The target is a GCN5-related N-acetyltransferase from Rhodospirillaceae.

Target sequence: MGTAPGTGTHDSPGAGSGTARPPARSRLKETAMSNALTIRDATDADALPIAALMLQAGEGLYEFLLDGLVPDLSAQAILAHLIEAGDGPLGWPECRVAEREGQVLGMVNAFPVERLDELALDMIPLDRTTHLAPLFQARDPGSFYLSTMAVVPTQRGVGIGVALIAEVLGMAGARKIPRVSLHVWSTNKGAIALYERLGFTITGQVTLPSHDRLSARRALLMARAV

Starting minibinder: MSRVVKGYVSLFIKLMFERANAEEVMRLFKAVLQGFMNIKPSLEDAEEFAEEMKKVVKEYAKLGFKGLSEEFVEEAEELLKEAVEEVKKAQ

Predicted starting complex, target first:
């Protein structure tokens, strides 16, 4: 299963809880007193809303990988199965959700970058995985890789993306991994601006050539210290 | 069990619980089998997939799950046998 550049927040940066300051825990707690947003571990019961958000954030990437793989099953259904199974890097143990009043409003999936080698690509026709190989090769060794971040459209611009990035930094810190890395589609200017404001810098790029089911595109590799 | 066989077998098991009856389970079985065959598996993987899927359908038919019967098992075994033969001819 490939990773989806451009999977950061889809909003123009309105992150920062009205202060533009970083997600220090004390500032997030001040904001949380006034609303019920929770960032929590995912469970396997979250697989369907997580799959929907991943498809949204992937901008066609997951459909490219999974459409038509099994007759009569949607890319979303197959992706949800992979999340629910829990034993790969896309599995629910490597996911966190942003939730309010029982509704999942956003998610992150992040894991040690070496876990990209554990993707179940052997379920995927070789021509699809070969097409995406440049993304898998353009990695920051030893980093904690942010594979997908998404926020439901109606909740963008209110700091959920910033809270999710703070959670990823905490996940990396708990595993004593010194950097977070990600890919982002070069056309996703809002996500790039958010990541730069949060201390990420561009460290490389990779181009995917056109395919009849996935247009040519360029991904930026970005990283920051934990 | 190879990762590809595990992936397809677990997909079948997971989704069969969402089906209402044996007819729908057979449609799912055929769809999963076709998906597996579409990746052009090795003979070793095809034989392992066939054996594992046969075990699953026999176990649930023994339990009477959603009306699965000996007739269901016979149809599934024939489809799996045909799939393995198809892979053999492609070798």
């Amino acid at each position: 299963m490939g990773t989806a550049p451009g999977t950061g927040t889809h909003d123009s940066p309105g992150a920062g809880s009205g202060t533009a300051r970083p997600p220090a825990r004390s500032r997030l707690k001040e904001t949380a007193m006034s609303n019920a947003l929770t960032i929590r571990d995912a469970t396997d019961a979250d697989a369907l809303p997580i799959a929907a958000l991943m498809l949204q954030a992937g901008e066609g990437l997951y459909e490219f990988l999974l459409d038509g793989l099994v007759p009569d099953l949607s890319a979303q259904a197959i992706l949800a199965h992979l999340i629910e199974a829990g034993d790969g890097p896309l599995g629910w143990p490597e996911c966190r959700v942003a939730e309010r009043e029982g509704q999942v409003l956003g998610m992150v999936n992040a894991f040690p970058v070496e876990r990209l080698d554990e993707l179940a690509l052997d379920m995927i026709p070789l021509d699809r995985t070969t097409h995406l190989a440049p993304l898998f090769q353009a990695r920051d060794p030893g980093s904690f890789y942010l594979s997908t971040m998404a926020v439901v459209p109606t909740q963008r611009g209110v700091g959920i993306g910033v809270a999710l990035i703070a959670e990823v930094l905490g996940m990396a810190g708990a595993r004593k991994i010194p950097r977070v890395s990600l890919h982002v589609w070069s056309t996703n200017k809002g996500a790039i601006a958010l990541y730069e404001r949060l201390g990420f810098t561009i460290t490389g790029q990779v181009t995917l050539p056109s395919h009849d089911r996935l247009s040519a595109r360029r991904a930026l590799l970005m990283a920051r210290a934990v | 069990m190879s990762r590809v066989v595990k992936g397809y077998v677990s997909l079948f098991i997971k989704l069969m619980f969402e089906r209402a009856n044996a007819e729908e389970v057979m449609r799912l079985f055929k769809a999963v089998l076709q998906g597996f065959m579409n990746i052009k598996p090795s003979l070793e993987d095809a034989e392992e997939f066939a054996e594992e899927m046969k075990k699953v359908v026999k176990e649930y038919a023994k339990l009477g799950f959603k009306g699965l019967s000996e007739e269901f098992v016979e149809e599934a075994e024939e489809l799996l046998k045909e799939a393995v033969e198809e892979v053999k001819k492609a070798q």

All structures and binding effects described here come from calculation, not experiment.

## Variant 1: N38D

With N38D in binder helix 2, predicted affinity decreases sharply. Asn38 only grazes target Leu69, and the variant has no reliably modelled binding position. A charge may be costly beside that nonpolar side chain. The starting sequence remains the working design.

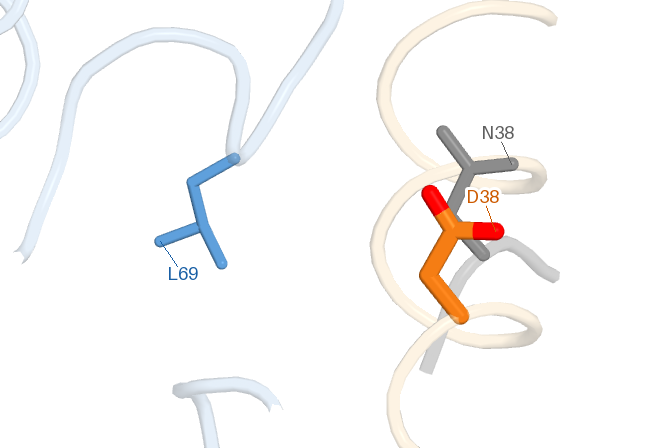
N38D near target Leu69, with the old side chain gray, the new one orange and the target blue. Here and below, any dashes link polar atoms that lie close in one sampled model; only those that persist from model to model count as bonds in the text.

## Variant 2: L15S, Q34E, E59K

The combination of L15S, Q34E and E59K ranks better and becomes the working design. In helix 1, Ser15 gives up most of leucine's contact with target Leu73. Glu34 in helix 2 still rests against target Pro71, while position 59 in helix 3 makes no lasting contact. Target Asp72 gains a salt bridge from binder Arg27 and packing from Ala31, but no single mutation can take the credit.

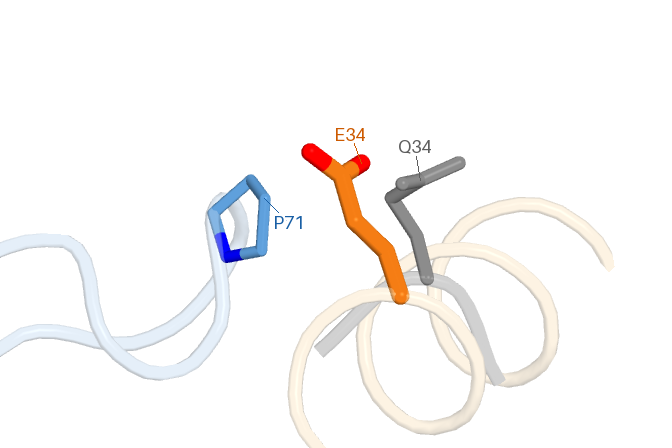
Q34E beside target Pro71.

## Variant 3: R3T, K6Q, R27D

Together, R3T, K6Q and R27D score far below the working design. They remove salt bridges from helices 1 and 2: Arg3 to target Glu118 and Asp122, Lys6 to Asp87, and Arg27 to Asp72. No dependable complex emerges, plausibly because the binder no longer complements this acidic surface.

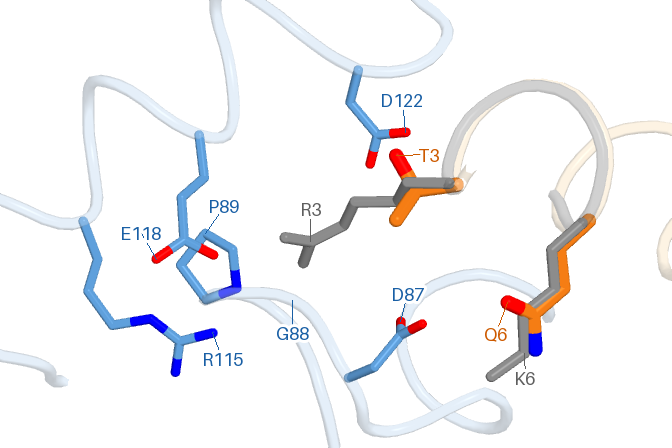
R3T and K6Q with target Asp87, Arg115, Glu118 and Asp122.

## Variant 4: S15W

S15W is strongly disfavored by the calculation. Tryptophan lies against target Val70 and Leu73, adding contact that serine lacks, but binder Ala31 loses its packing with target Asp72. The bulky ring may disturb the neighboring fit.

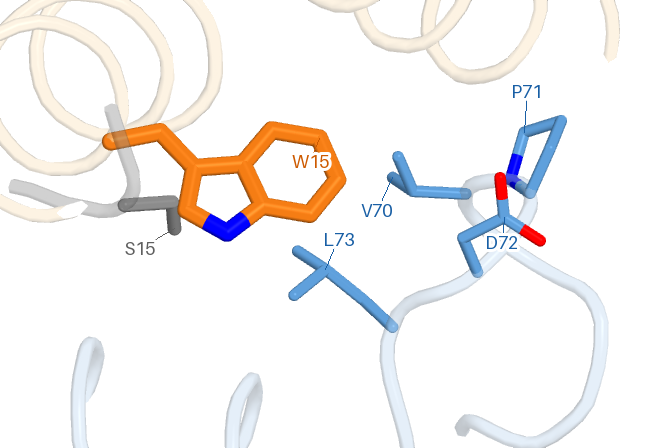
S15W beside the target loop from Val70 to Leu73.

## Variant 5: R27N, G35M

Computed binding goes down steeply with R27N and G35M, both in helix 2. The first removes the charge paired with target Asp72, and the second adds bulk where glycine just brushes target Leu69 and Val70. Crowding is a possible cause, though the variant cannot be placed reliably enough to tell.

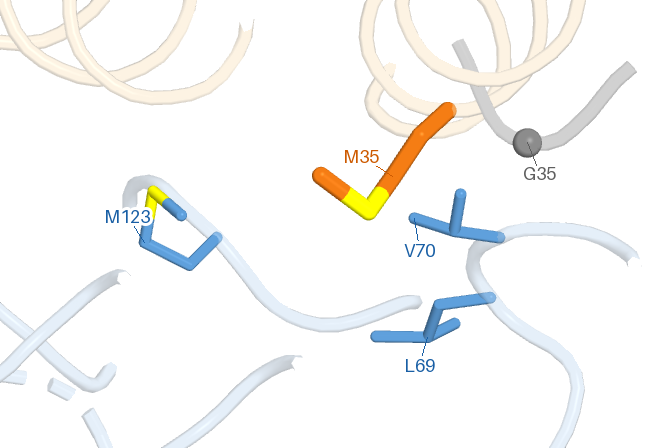
G35M with target Leu69, Val70 and Met123.

## Variant 6: L11N, K14E

Pairing L11N with K14E ranks far worse and leaves the binding geometry uncertain. In helix 1, Leu11 normally sits against target Leu73 and His81, and Lys14 forms a salt bridge with target Glu84. Asparagine probably weakens the packing, while glutamate would face a like charge.

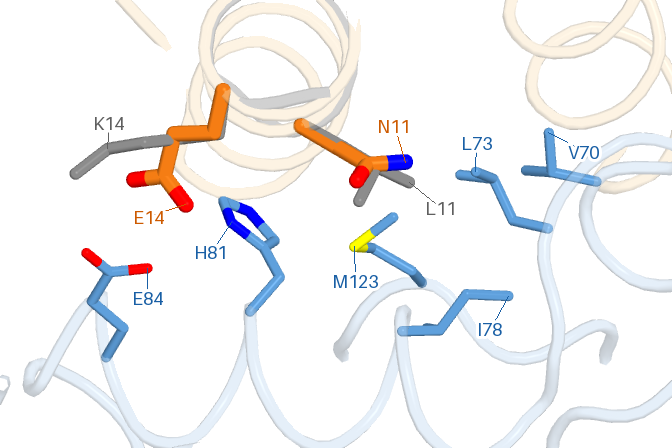
L11N and K14E overlaid on the earlier design's pose, near target Leu73, Ile78, His81 and Glu84.

## Variant 7: S15Y, K81E

With S15Y and K81E, predicted affinity increases greatly, and both mutations are carried forward. Where serine hardly reaches target Leu73, Tyr15 packs against Leu73 and Ala77 and hydrogen-bonds to the Ala77 backbone. Binder Arg3 also gains packing with target Glu118. Binder position 81, in helix 4, has no persistent contact before or after, so tyrosine is the likelier contributor, although it is not tested alone.

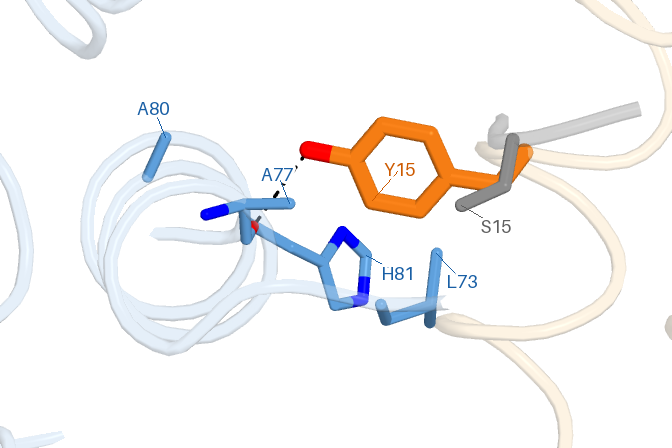
S15Y with target Leu73, Ala77, Ala80 and His81.

## Variant 8: K14M, I39R

K14M with I39R scores far below the new working design. Met14 touches target His81 and Glu84 but cannot keep lysine's salt bridge. In helix 2, Arg39 extends isoleucine's contact with target Pro125 to Met123 and Ile124, and hydrogen-bonds to the backbone of Asp122 and Met123. Binder Arg3, Val4 and Arg27 also lose contacts, and the losses apparently outweigh the additions.

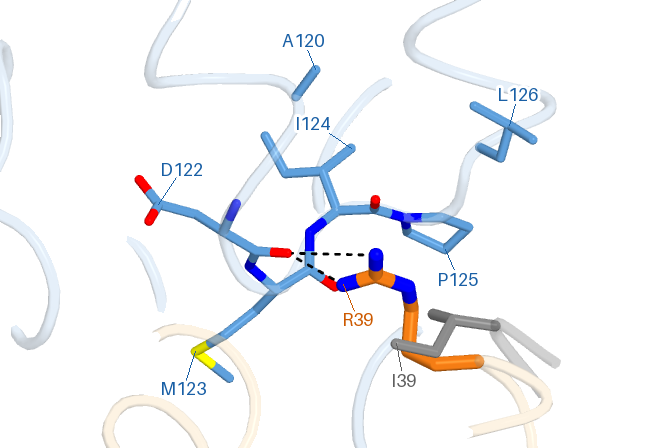
I39R beside target Asp122, Met123, Ile124 and Pro125.

## Variant 9: K6V

K6V leaves computed binding about the same and is not adopted. The salt bridge from this helix 1 position to target Asp87 disappears, as do the contacts of binder Leu11 with target Leu73 and binder Arg27 with target Asp72. Neither salt bridge appears essential here.

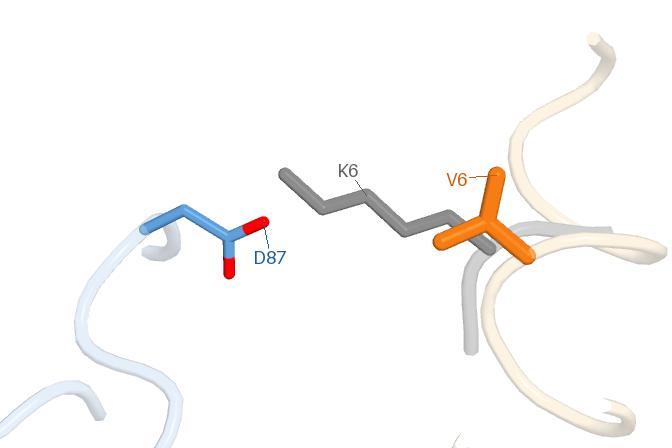
K6V near target Asp87.

## Variant 10: Y8N, Y15M

The calculation strongly disfavors Y8N combined with Y15M and finds no convincing bound arrangement. Each of these helix 1 tyrosines supplies both packing and a hydrogen bond to the target backbone, Tyr8 at Met123 and Tyr15 at Ala77. Asparagine is much shorter and methionine has no hydroxyl, so neither is likely to do both jobs.

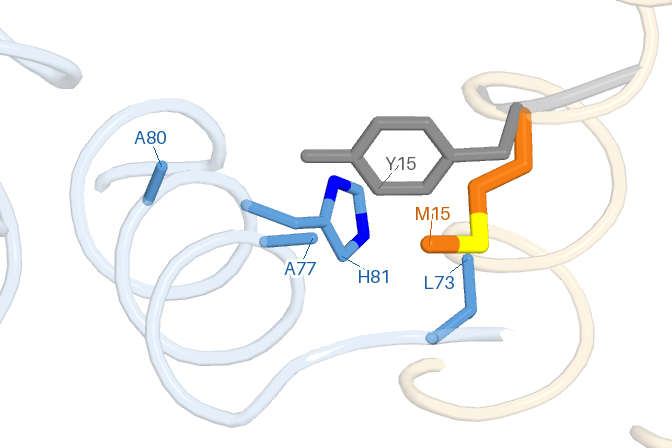
Y15M overlaid on the earlier design's pose, with target Leu73, Ala77, Ala80 and His81.

## Variant 11: K6L, L28F, I39K

The variant carrying K6L, L28F and I39K ranks worse. Leu6 loses the salt bridge to target Asp87, while Phe28 in helix 2 keeps leucine's contact with target Leu73. Lys39 lies along target Met123 to Pro125 and hydrogen-bonds to the backbone of Ala120, Asp122 and Ile124. As in the Arg39 variant, binder Val4 stops packing against target Asp122, suggesting that a long, basic residue at 39 unsettles this region.

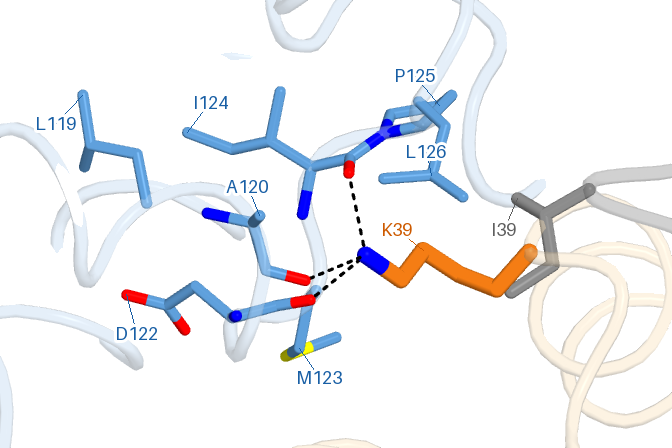
I39K with target Ala120 and Asp122 through Pro125.

## Variant 12: Y15W, R27N

Predicted affinity decreases greatly with Y15W and R27N. Trp15 retains tyrosine's packing partners and its hydrogen bond to the target Ala77 backbone, but Asn27 scarcely reaches target Asp72. Binder Arg3 and Leu11 lose packing with target Glu118 and Leu73, respectively. Tryptophan may again be too bulky, though its effect cannot be separated from that of R27N.

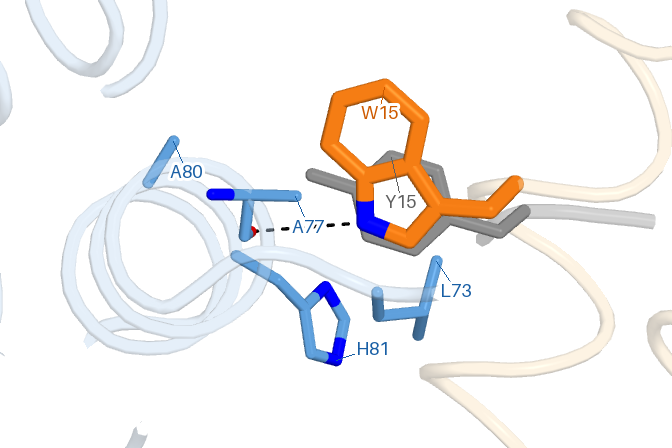
Y15W with target Leu73, Ala77, Ala80 and His81.

## Variant 13: S10N

S10N, in helix 1, scores below the working design. Serine hydrogen-bonds to target His81, whereas asparagine makes only glancing contact, and binder Arg27 loses its salt bridge too. The short hydroxyl probably suits the spacing better than an amide does.

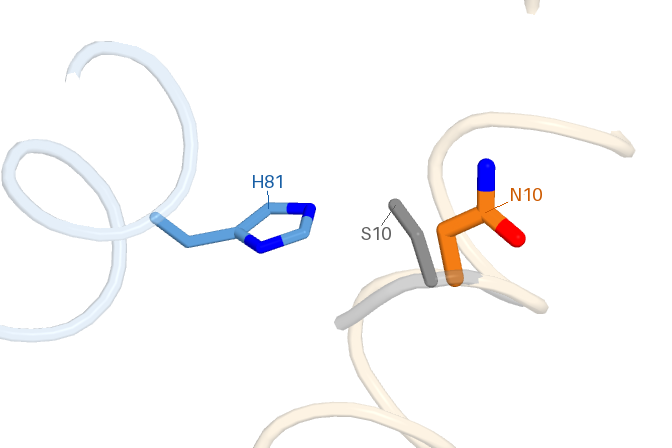
S10N beside target His81.

## Variant 14: F17E

Computed binding goes up with F17E, which joins the working design. Neither side chain at this helix 1 position makes sustained contact with the target, so the contacts do not explain the gain. It comes despite the loss of the salt bridge between binder Arg27 and target Asp72.

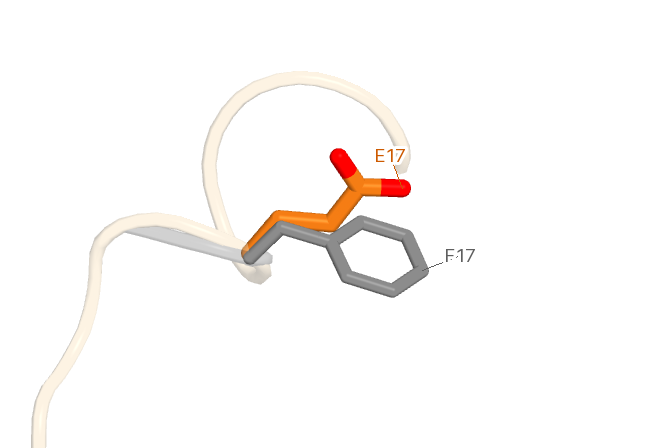
F17E, with no target residue close enough to be drawn.

## Variant 15: Y8F

Y8F ranks worse than the updated working design. Phenylalanine still rests on target Met123 but loses the hydrogen bond to its backbone and the packing with target Val70. Because only the hydroxyl is removed, the comparison points to a real role for that group in the modelled fit.

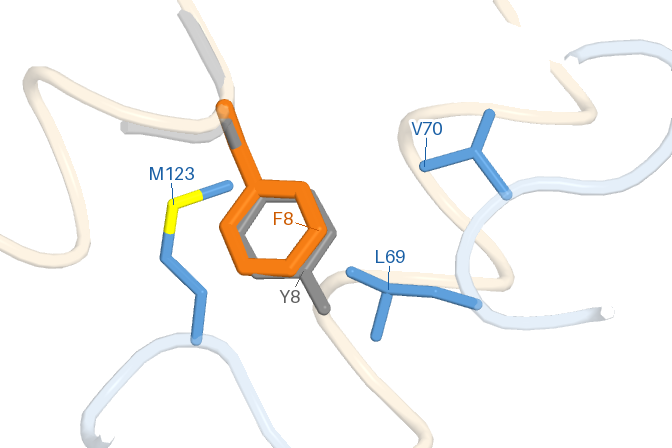
Y8F with target Leu69, Val70 and Met123.

## Variant 16: L11F, K14L

L11F and K14L together are heavily disfavored by the calculation, which yields no trustworthy complex. Leu11 nestles among target Leu73, Ile78 and His81, where phenylalanine may not fit. Leu14 cannot replace lysine's salt bridge to target Glu84. Every variant lacking Lys14 ranks far worse, although each also carries another mutation.

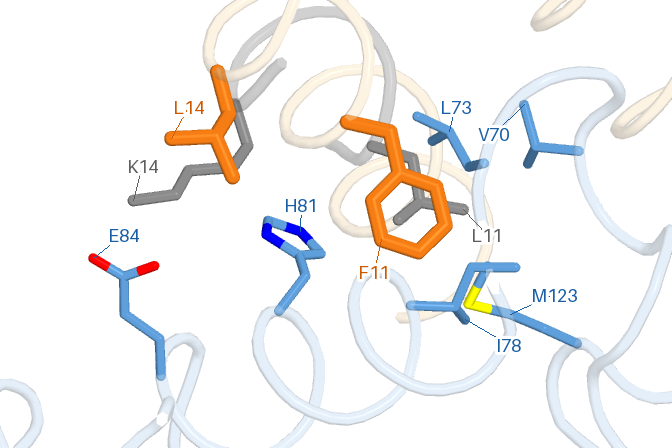
L11F and K14L overlaid on the earlier design's pose, near target Leu73, Ile78, His81 and Glu84.

## Variant 17: Y15G

With Y15G, predicted affinity decreases sharply. Glycine loses all of tyrosine's contacts with target Leu73 and Ala77 and may also loosen helix 1. Binder Val4 and Glu34 lose packing with target Met123 and Pro71, respectively. The salt bridge from binder Arg27 to target Asp72 returns but does not compensate.

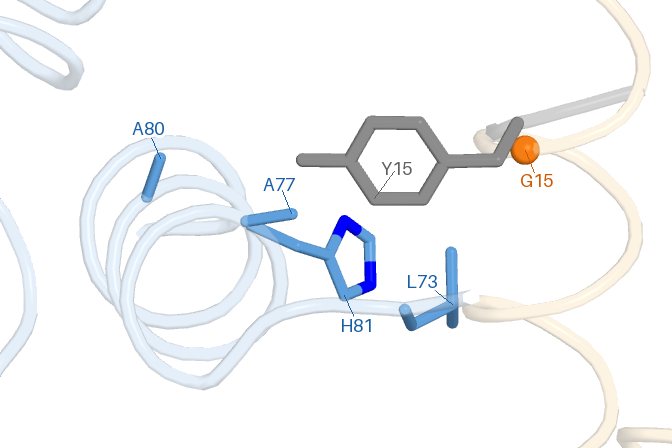
Y15G with target Leu73, Ala77, Ala80 and His81.

## What the predictions favor

The best design is variant 14, which ranks far better than the start and has a confidently modelled interface. Relative to the starting sequence, it carries L15Y, F17E, Q34E, E59K and K81E.

Final sequence: MSRVVKGYVSLFIKYMEERANAEEVMRLFKAVLEGFMNIKPSLEDAEEFAEEMKKVVKKYAKLGFKGLSEEFVEEAEELLEEAVEEVKKAQ

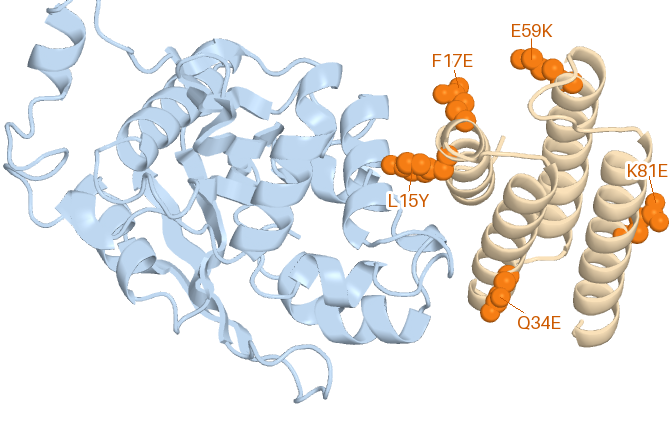
The final complex, with the target pale blue, the binder pale orange and side chains that differ from the start as orange spheres.

The predictions favor an interface led by binder helix 1, with tyrosines at 8 and 15 that combine nonpolar packing with hydrogen bonds to the backbone of target Met123 and Ala77. Between them, they favor a small hydroxyl at 10 for target His81. Combined mutations also suggest keeping leucine at 11 and lysine at 14, the latter facing target Glu84.

Around this core, binder Arg3, Lys6 and Arg19 pair with target Asp122, Asp87 and Asp72. The Lys6 bridge, like the earlier one from Arg27, appears dispensable. Binder Val4, Leu28, Ala31 and Ile39 add aliphatic packing, and Glu34 rests against target Pro71.

The calculation disfavors aspartate at binder position 38, tryptophan or glycine at 15, phenylalanine at 8 and asparagine at 10. With less certainty, it argues against removing several positive charges at once, adding bulk at 11 or 35, and placing long basic residues at 39. Extra contacts at one position often accompany losses elsewhere, so the predictions favor side chains that add an interaction while preserving the surrounding fit.